# Antibody Fv substitutions against ribosomal protein bL17

The target was bacterial large ribosomal subunit protein bL17: MRHSKKRNKLSRTASHRESLLSNLSKQLIEHERIKTSQAKAKAVKPEVEQLITLAKRGDLHARRQALATLHNDKFIVHKLFDEVAPRYATRPGGYTRIIKLGPRRSDSTEMVYLELV

The starting Fv, with heavy (HC) and light (LC) chains each numbered sequentially: VH: QVQLVQSGAEVKKPGASVKVSCKASGYIFTGYYMNWVRQAPRQGLEWMGMINPYNGDTRYAQKFKDRVTMTRDTSTSTVYMELSSLRSEDTAVYYCARGGSFDTGWPSGYWGQGTLVTVSS VL: DIVMTQTPLSLSVTPGQPASISCRSSESLLNSDGFTLLYWYLHKPGQPPQLLIYLVSFRRSGVPDRFSGSGSGTDFTLKISRVEAEDVGVYYCMQTLKAPFTFGGGTKVEIK

The two are predicted to dock like this:
């Protein structure tokens, strides 16, 4: 799984990043629109779109893969499969969009909405 | 689009049987339970049972277990509910409703349009 | 069987006014995973039932935010903050903790 010689430090950093992306993916699926930094939105966008593509398949194997990716969060997986993915049955991709909001006052971070199309 | 399309209204005599169909489209038919729910005139909603379309396994409410049979045809993505030994109190609108996936069983928001079955002499 | 009891049996509401519907279960609807398996449906004449709220408080996509669900254990409430003409129909609570899955007796909501 991991090949790093600096596994303690890189493992915590990689695990923190995986947890961040998973939490943002769950938030987007649950609320369908989130406010976040542009950098985070760009990182999570392909992850959520892959989850939607997986859920469009809809079989038991796809559901098990989604559960694993979303850390067995039954609520989010249910919403993904039963509400979100059916909206895009005939759409081949592009399920999310980023709407620029401009820099945040406190630190000039570029802020966006990331939302389901 | 997820769609559930049911067969048309039926008029039956007491003692007969009725078989209502529910054709599914817009999703993987075998990935979700299918429920049957009915509503008699001036009555509430009543769950009758469910079928797993992947393997055909069924679970029936005790009230109906001796009279109901649920089946499916995976080649046409269709479930069937057959109710035998009909009585006047079986007059109702019968709905198919897609359940959740097999790991939660939580209800989904997708229902058929309903099938009126009238049992009269 | 889990008995679901709704009150009131009917409501007549002036448009724009709030409505509140109570549902009680004969036993706790909390499952071993920590989810409370309670749902709210709206059934309009000539239409199939519409799922509004799942797992006590989660609004299904496309349901207006004037609908909210709350409760725990055996006591649950559906609130409509401002009733509109399109909200007319019969509201049902339902549980899936134990088969047979059971519905409340319904609450008819009408406009005055």
């Amino acid at each position: 799984m991991r090949h790093s010689k600096k596994r303690n430090k890189l493992s915590r950093t990689a695990s923190h990043r995986e947890s961040l992306l998973s939490n943002l993916s769950k938030q987007l699926i649950e609320h369908e629109r989130i406010k976040t930094s542009q950098a985070k939105a760009k990182a999570v966008k392909p992850e959520v779109e892959q989850l939607i593509t997986l859920a469009k398949r809809g079989d038991l194997h796809a559901r098990r893969q989604a559960l694993a990716t979303l850390h067995n969060d039954k609520f989010i997986v249910h919403k993904l499969f039963d509400e979100v993915a059916p909206r895009y049955a005939t759409r081949p991709g592009g399920y999310t969009r980023i709407i620029k909001l401009g820099p945040r006052r406190s630190d000039s971070t570029e802020m966006v909405y990331l939302e389901l199309v | 689009q997820v769609q559930l399309v049911q067969s048309g209204a039926e008029v039956k005599k007491p003692g007969a049987s009725v078989k209502v169909s529910c054709k599914a489209s817009g999703y993987i038919f075998t990935g979700y339970y299918m429920n049957w729910v009915r509503q008699a005139p001036r009555q509430g909603l009543e769950w009758m049972g469910m079928i797993n379309p992947y393997n055909g396994d069924t679970r029936y409410a005790q009230k109906f277990k001796d009279r109901v049979t649920m089946t499916r045809d995976t080649s046409t993505s269709t479930v069937y509910m057959e109710l035998s030994s009909l009585r006047s109190e079986d007059t109702a609108v019968y709905y198919c409703a897609r359940g959740g996936s097999f790991d939660t069983g939580w209800p989904s928001g997708y229902w058929g349009q309903g099938t009126l079955v009238t049992v009269s002499s | 069987d889990i008995v679901m009891t709704q009150t009131p049996l009917s409501l007549s509401v002036t448009p724009g006014q709030p409505a509140s519907i109570s549902c009680r279960s004969s036993e706790s609807l909390l499952n071993s995973d920590g989810f409370t398996l309670l749902y709210w449906y709206l059934h309009k004449p000539g239409q199939p039932p519409q799922l509004l709220i799942y797992l006590v408080s989660f609004r299904r996509s496309g349901v207006p935010d004037r609908f909210s669900g709350s409760g725990s254990g055996t006591d649950f409430t559906l609130k409509i903050s401002r009733v509109e003409a399109e909200d007319v129909g019969v509201y049902y609570c339902m549980q899936t903790l134990k088969a047979p899955f059971t519905f409340g007796g319904g609450t008819k909501v009408e406009i005055k």

All structures were predicted, and every outcome came from comparing computed interfaces rather than from measurement.

## CDR-H3 and the light-chain contacts

The first mutant put arginine in place of HC Ser101, which hydrogen-bonded to target Arg63, and phenylalanine in place of LC Ser61, which hydrogen-bonded to target Glu32, Glu83 and Arg87. It ranked lower than the start and could not be placed reliably. Charge repulsion and lost hydrogen bonds were both plausible causes.

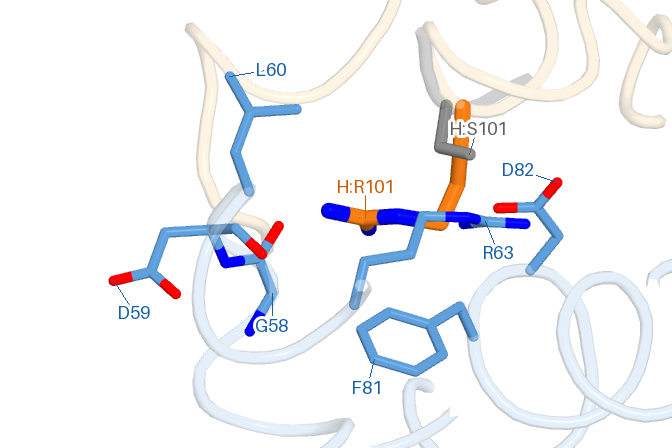
Arginine (orange) in place of HC Ser101 (gray), overlaid on the earlier pose beside target Arg63 and Phe81 (blue). Here and below, any dashes link polar atoms that lie close in one sampled model; the discussion ignores those that don't recur across predictions.

Next came tyrosine in place of LC Phe35 and phenylalanine in place of LC Tyr54. Both original rings rested on target Phe75, and the framework tyrosine also touched target His78 and hydrogen-bonded to Glu83. Predicted affinity was lower. The pose was uncertain, but removing the bonding hydroxyl may have contributed.

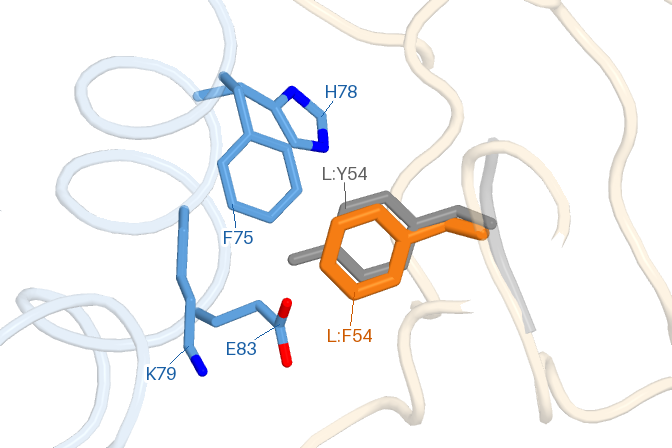
Phenylalanine in place of LC Tyr54, overlaid on the earlier pose near target Phe75, His78 and Glu83.

Tyrosine in place of HC Thr104 and lysine in place of HC Pro107 changed residues that grazed target His78, the threonine also brushing Lys74. The mutant ranked lower. No dependable pose emerged; losing proline perhaps loosened CDR-H3.

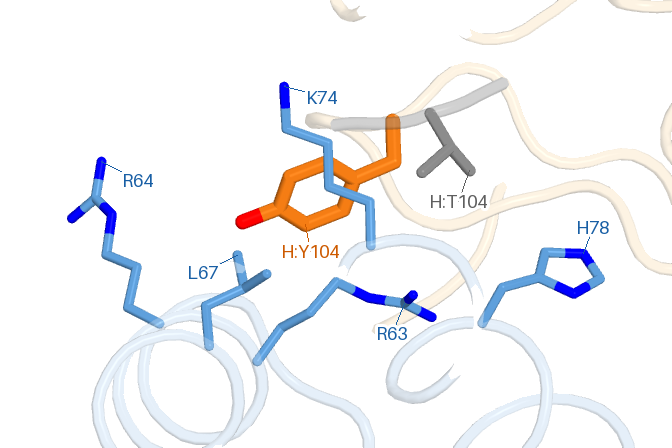
Tyrosine in place of HC Thr104, near target Lys74 and His78.

Asparagine in place of HC Ile28, which lay against target Arg57 and Gly58, accompanied methionine in place of HC Ser101, the partner of target Arg63. Predicted affinity was higher, making this the best design so far. The asparagine met target Gly58 and Asp59, while the methionine reached Phe81 as well as Arg63. Its flexible nonpolar chain probably helped, although neither substitution was tested alone.

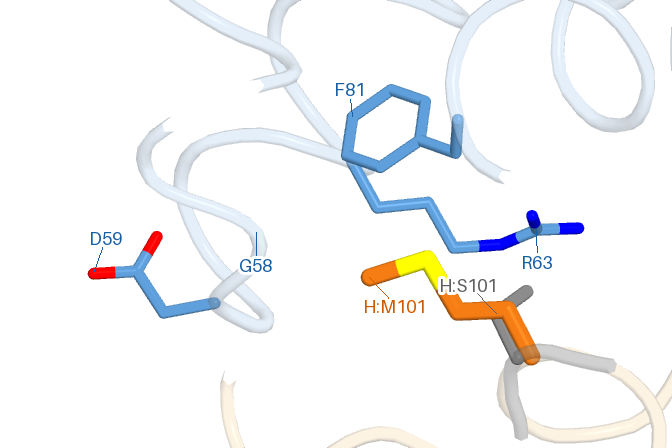
Methionine in place of HC Ser101, with target Arg63 and Phe81.

## CDR-L2, CDR-H1 and CDR-L1

Serine in place of LC Arg60 and isoleucine in place of LC Ser61 altered, respectively, a salt-bridge partner of target Asp82 and the hydrogen-bond partner of target Glu32, Glu83 and Arg87. By the model, this mutant was far less likely to bind. Its placement was unresolved, but neither replacement seemed suited to sustaining that polar network.

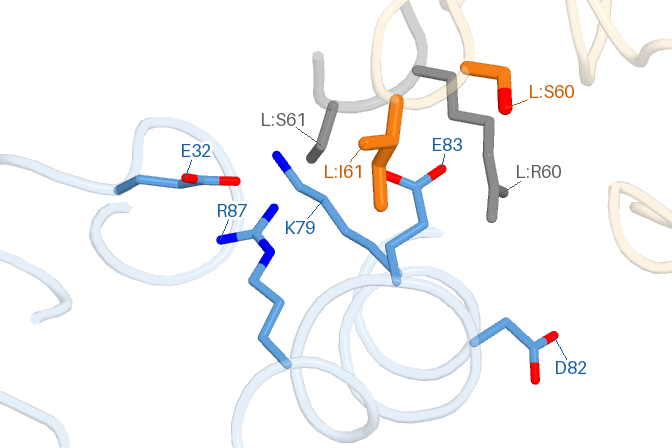
Serine and isoleucine in place of LC Arg60 and Ser61, near target Glu32, Asp82 and Glu83.

Another mutant had phenylalanine in place of HC Tyr32, which skimmed target Gly58 and Phe81, and lysine in place of LC Phe58, which touched target Phe75. It ranked higher, and both substitutions were kept. HC Phe32 settled against target Phe81. LC Lys58 retained the contact with target Phe75 and added a salt bridge to Glu30, suggesting that both its hydrocarbon stem and charged tip were useful.

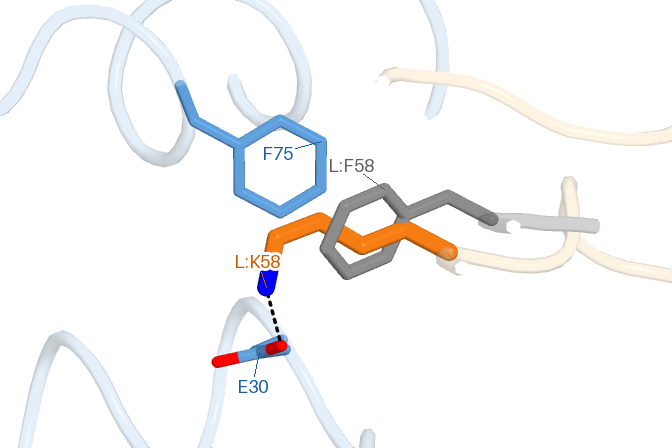
Lysine in place of LC Phe58, with target Glu30 and Phe75.

Glutamine in place of that bridging LC Lys58 was paired with aspartate in place of LC Asn31, which had no consistent target contact. Predicted affinity was much lower. Glutamine still touched target Phe75, but the Glu30 salt bridge vanished, as did one between HC Asp103 and target Arg63. Losing the positive charge probably mattered, though the added aspartate could have contributed.

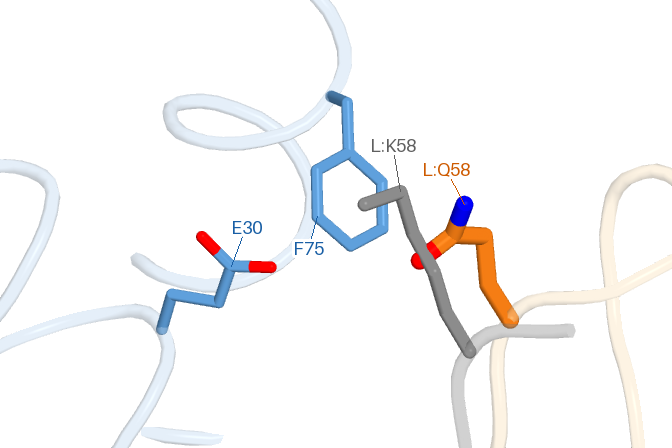
Glutamine in place of LC Lys58, with target Glu30 and Phe75.

## Around target Arg63, Phe81 and Asp82

Threonine went in place of HC Met101, which by then spanned target Gly58, Asp59, Arg63 and Phe81, and leucine in place of LC Ala99, which lacked a lasting contact. The mutant ranked lower. Threonine retained only target Arg63, leucine gained no partner, and HC Asp103 lost its salt bridge. Threonine was probably too short to cover the patch.

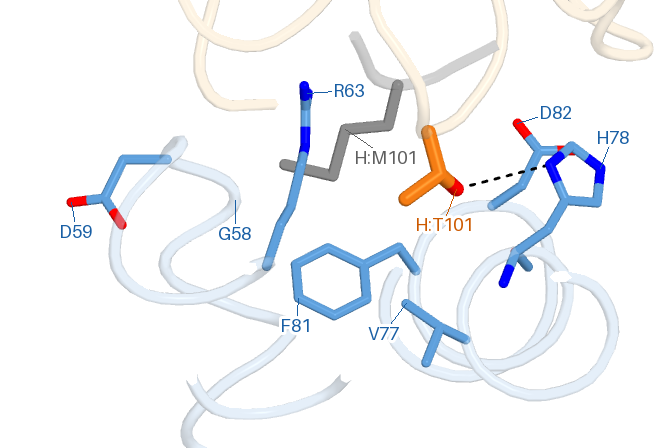
Threonine in place of HC Met101, near target Arg63 and Phe81.

Asparagine in place of HC Arg98, which salt-bridged target Asp82 and bonded to its backbone, came with leucine in place of HC Phe102, which leaned on target Leu60. Binding was far less likely, by the model. The asparagine held no steady contact and the leucine only grazed target Arg63, so both apparently lacked the necessary reach.

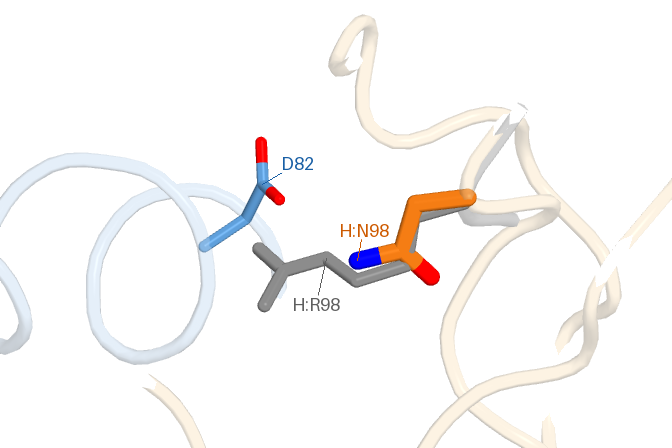
Asparagine in place of HC Arg98, with target Asp82.

Tyrosine was tried in place of HC Met101, on the patch around target Arg63 and Phe81, with asparagine in place of LC Arg60, then resting against target Glu83. The mutant ranked far lower. No trustworthy pose was available to explain this, though a rigid ring might have fitted poorly where methionine could bend.

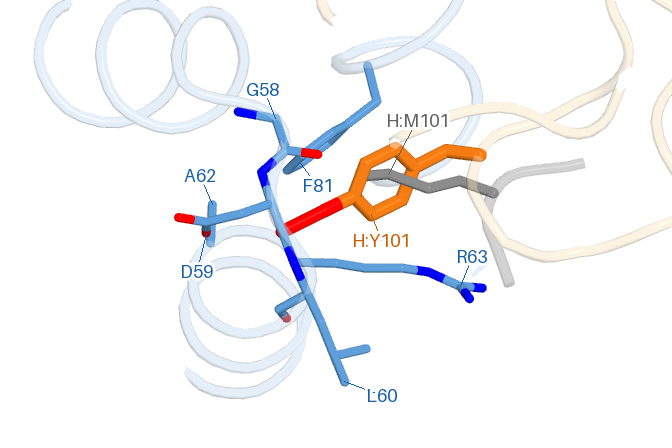
Tyrosine in place of HC Met101, near target Asp59, Arg63 and Phe81.

In CDR-H1, tyrosine went in place of HC Asn28, which bonded to the backbone of target Arg57 and touched Gly58, and leucine in place of HC Phe32, the neighbour of target Phe81. Predicted affinity was lower. Tyrosine lay against target Gly58 and Asp59 without the backbone bond, while leucine met Arg63 instead of Phe81. HC Asp103 also lost its salt bridge, suggesting that the disturbance spread to CDR-H3.

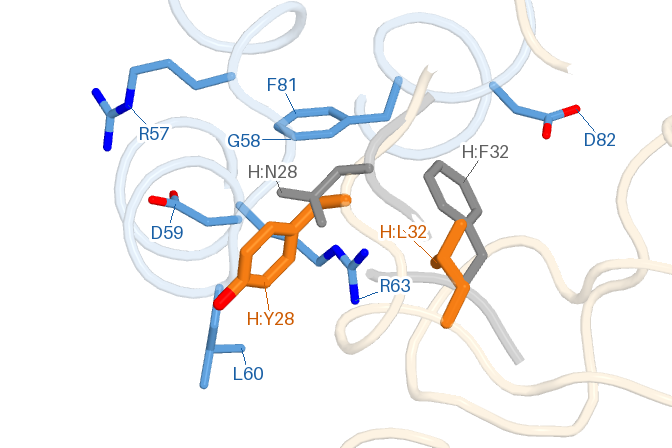
Tyrosine and leucine in place of HC Asn28 and Phe32, near target Arg57, Gly58 and Phe81.

Glycine in place of HC Ser108 and serine in place of HC Gly109 swapped two residues that only brushed target Asp82. This mutant was more likely to bind, by the model, and became the best design so far. HC Ser109 hydrogen-bonded to target Asp82, the glycine made no stable contact, and LC Arg60 regained a salt bridge to target Glu83. The swap seemingly positioned the hydroxyl better.

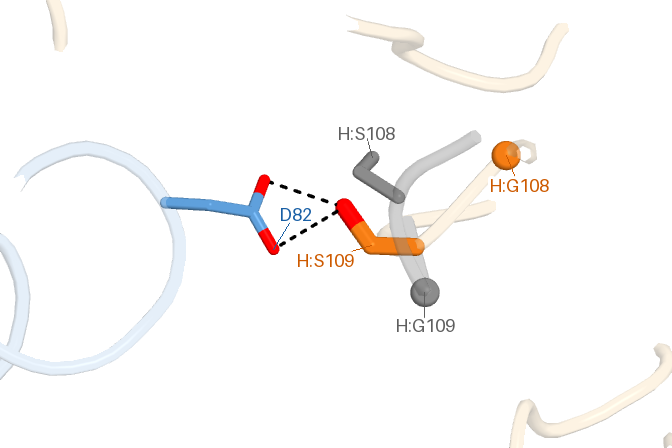
Glycine and serine in place of HC Ser108 and Gly109, with target Asp82.

## Charged partners and the target Phe75 patch

Asparagine was put in place of both HC Asp103 and LC Lys58, which formed salt bridges with target Arg63 and Glu30, respectively. Predicted affinity was far lower. The model settled on no clear arrangement; neutral amides presumably could not stand in for the charges.

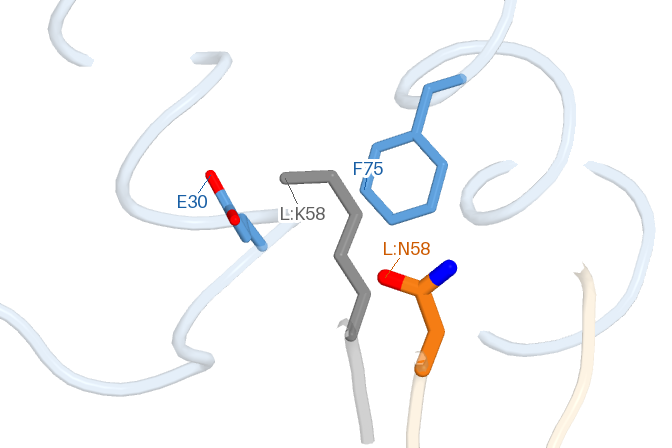
Asparagine in place of LC Lys58, with target Glu30 and Phe75.

Tyrosine went in place of both LC Leu55, which touched target Phe75, and LC Ser61, still bonded to target Glu32, Glu83 and Arg87. The mutant ranked much lower. LC Tyr55 kept its contact, but HC Trp106 lost target Lys74 and Phe75. LC Tyr61 lay against target Glu32 and Arg87, keeping only its backbone hydrogen bond to Glu83. The larger rings probably crowded these sites.

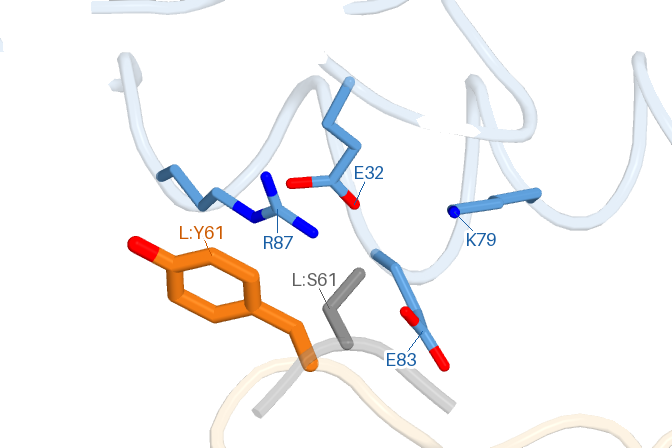
Tyrosine in place of LC Ser61, near target Glu32, Glu83 and Arg87.

Leucine in place of HC Gly100, which skimmed target His78, accompanied glutamine in place of LC Asp33, which salt-bridged target Lys74. By the model, binding was much less likely. Leucine pressed on target His78 and glutamine hydrogen-bonded to Lys74, which also paired with HC Asp103. However, HC Asn28 and HC Arg98 lost bonds to the target backbone, so the added bulk may have shifted the heavy chain.

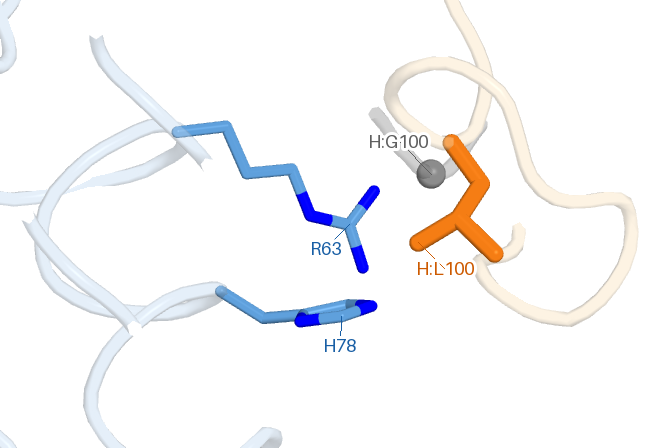
Leucine in place of HC Gly100, with target Arg63 and His78.

## What the target wanted from a binder

The best design overall carried HC Asn28, Phe32, Met101, Gly108 and Ser109 with LC Lys58. It ranked far higher than the start, and its interface was confidently predicted.

Its sequence: VH: QVQLVQSGAEVKKPGASVKVSCKASGYNFTGFYMNWVRQAPRQGLEWMGMINPYNGDTRYAQKFKDRVTMTRDTSTSTVYMELSSLRSEDTAVYYCARGGMFDTGWPGSYWGQGTLVTVSS VL: DIVMTQTPLSLSVTPGQPASISCRSSESLLNSDGFTLLYWYLHKPGQPPQLLIYLVSKRRSGVPDRFSGSGSGTDFTLKISRVEAEDVGVYYCMQTLKAPFTFGGGTKVEIK

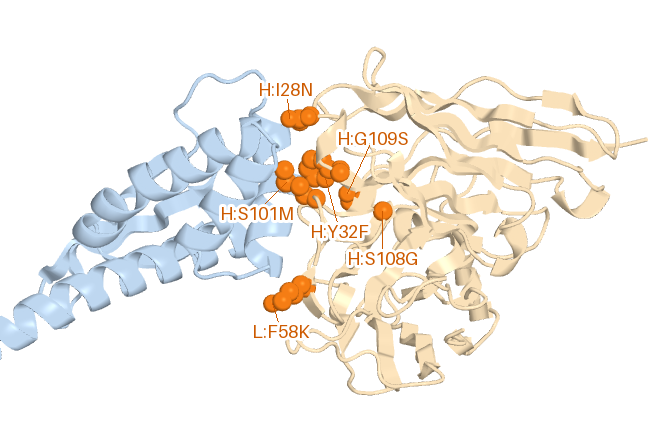
The final complex, with the target pale blue, the binder pale orange and changed side chains as orange spheres.

The predictions favored complementary charges: HC Arg98 for target Asp82, HC Asp103 for target Arg63, LC Asp33 for target Lys74, LC Lys58 for target Glu30 and LC Arg60 for target Glu83. They also favored nonpolar cover, with HC Phe32 and flexible HC Met101 on target Phe81, and HC Trp106 joining LC Phe35, Tyr54 and Leu55 around target Phe75. Small polar side chains suited HC 28, HC 109 and LC 61.

Because substitutions came in pairs, individual preferences remained inferences. The predictions weighed against neutralizing salt-bridge partners, adding bulk at LC 61 or HC 100, and putting short, charged or aromatic side chains at HC 101.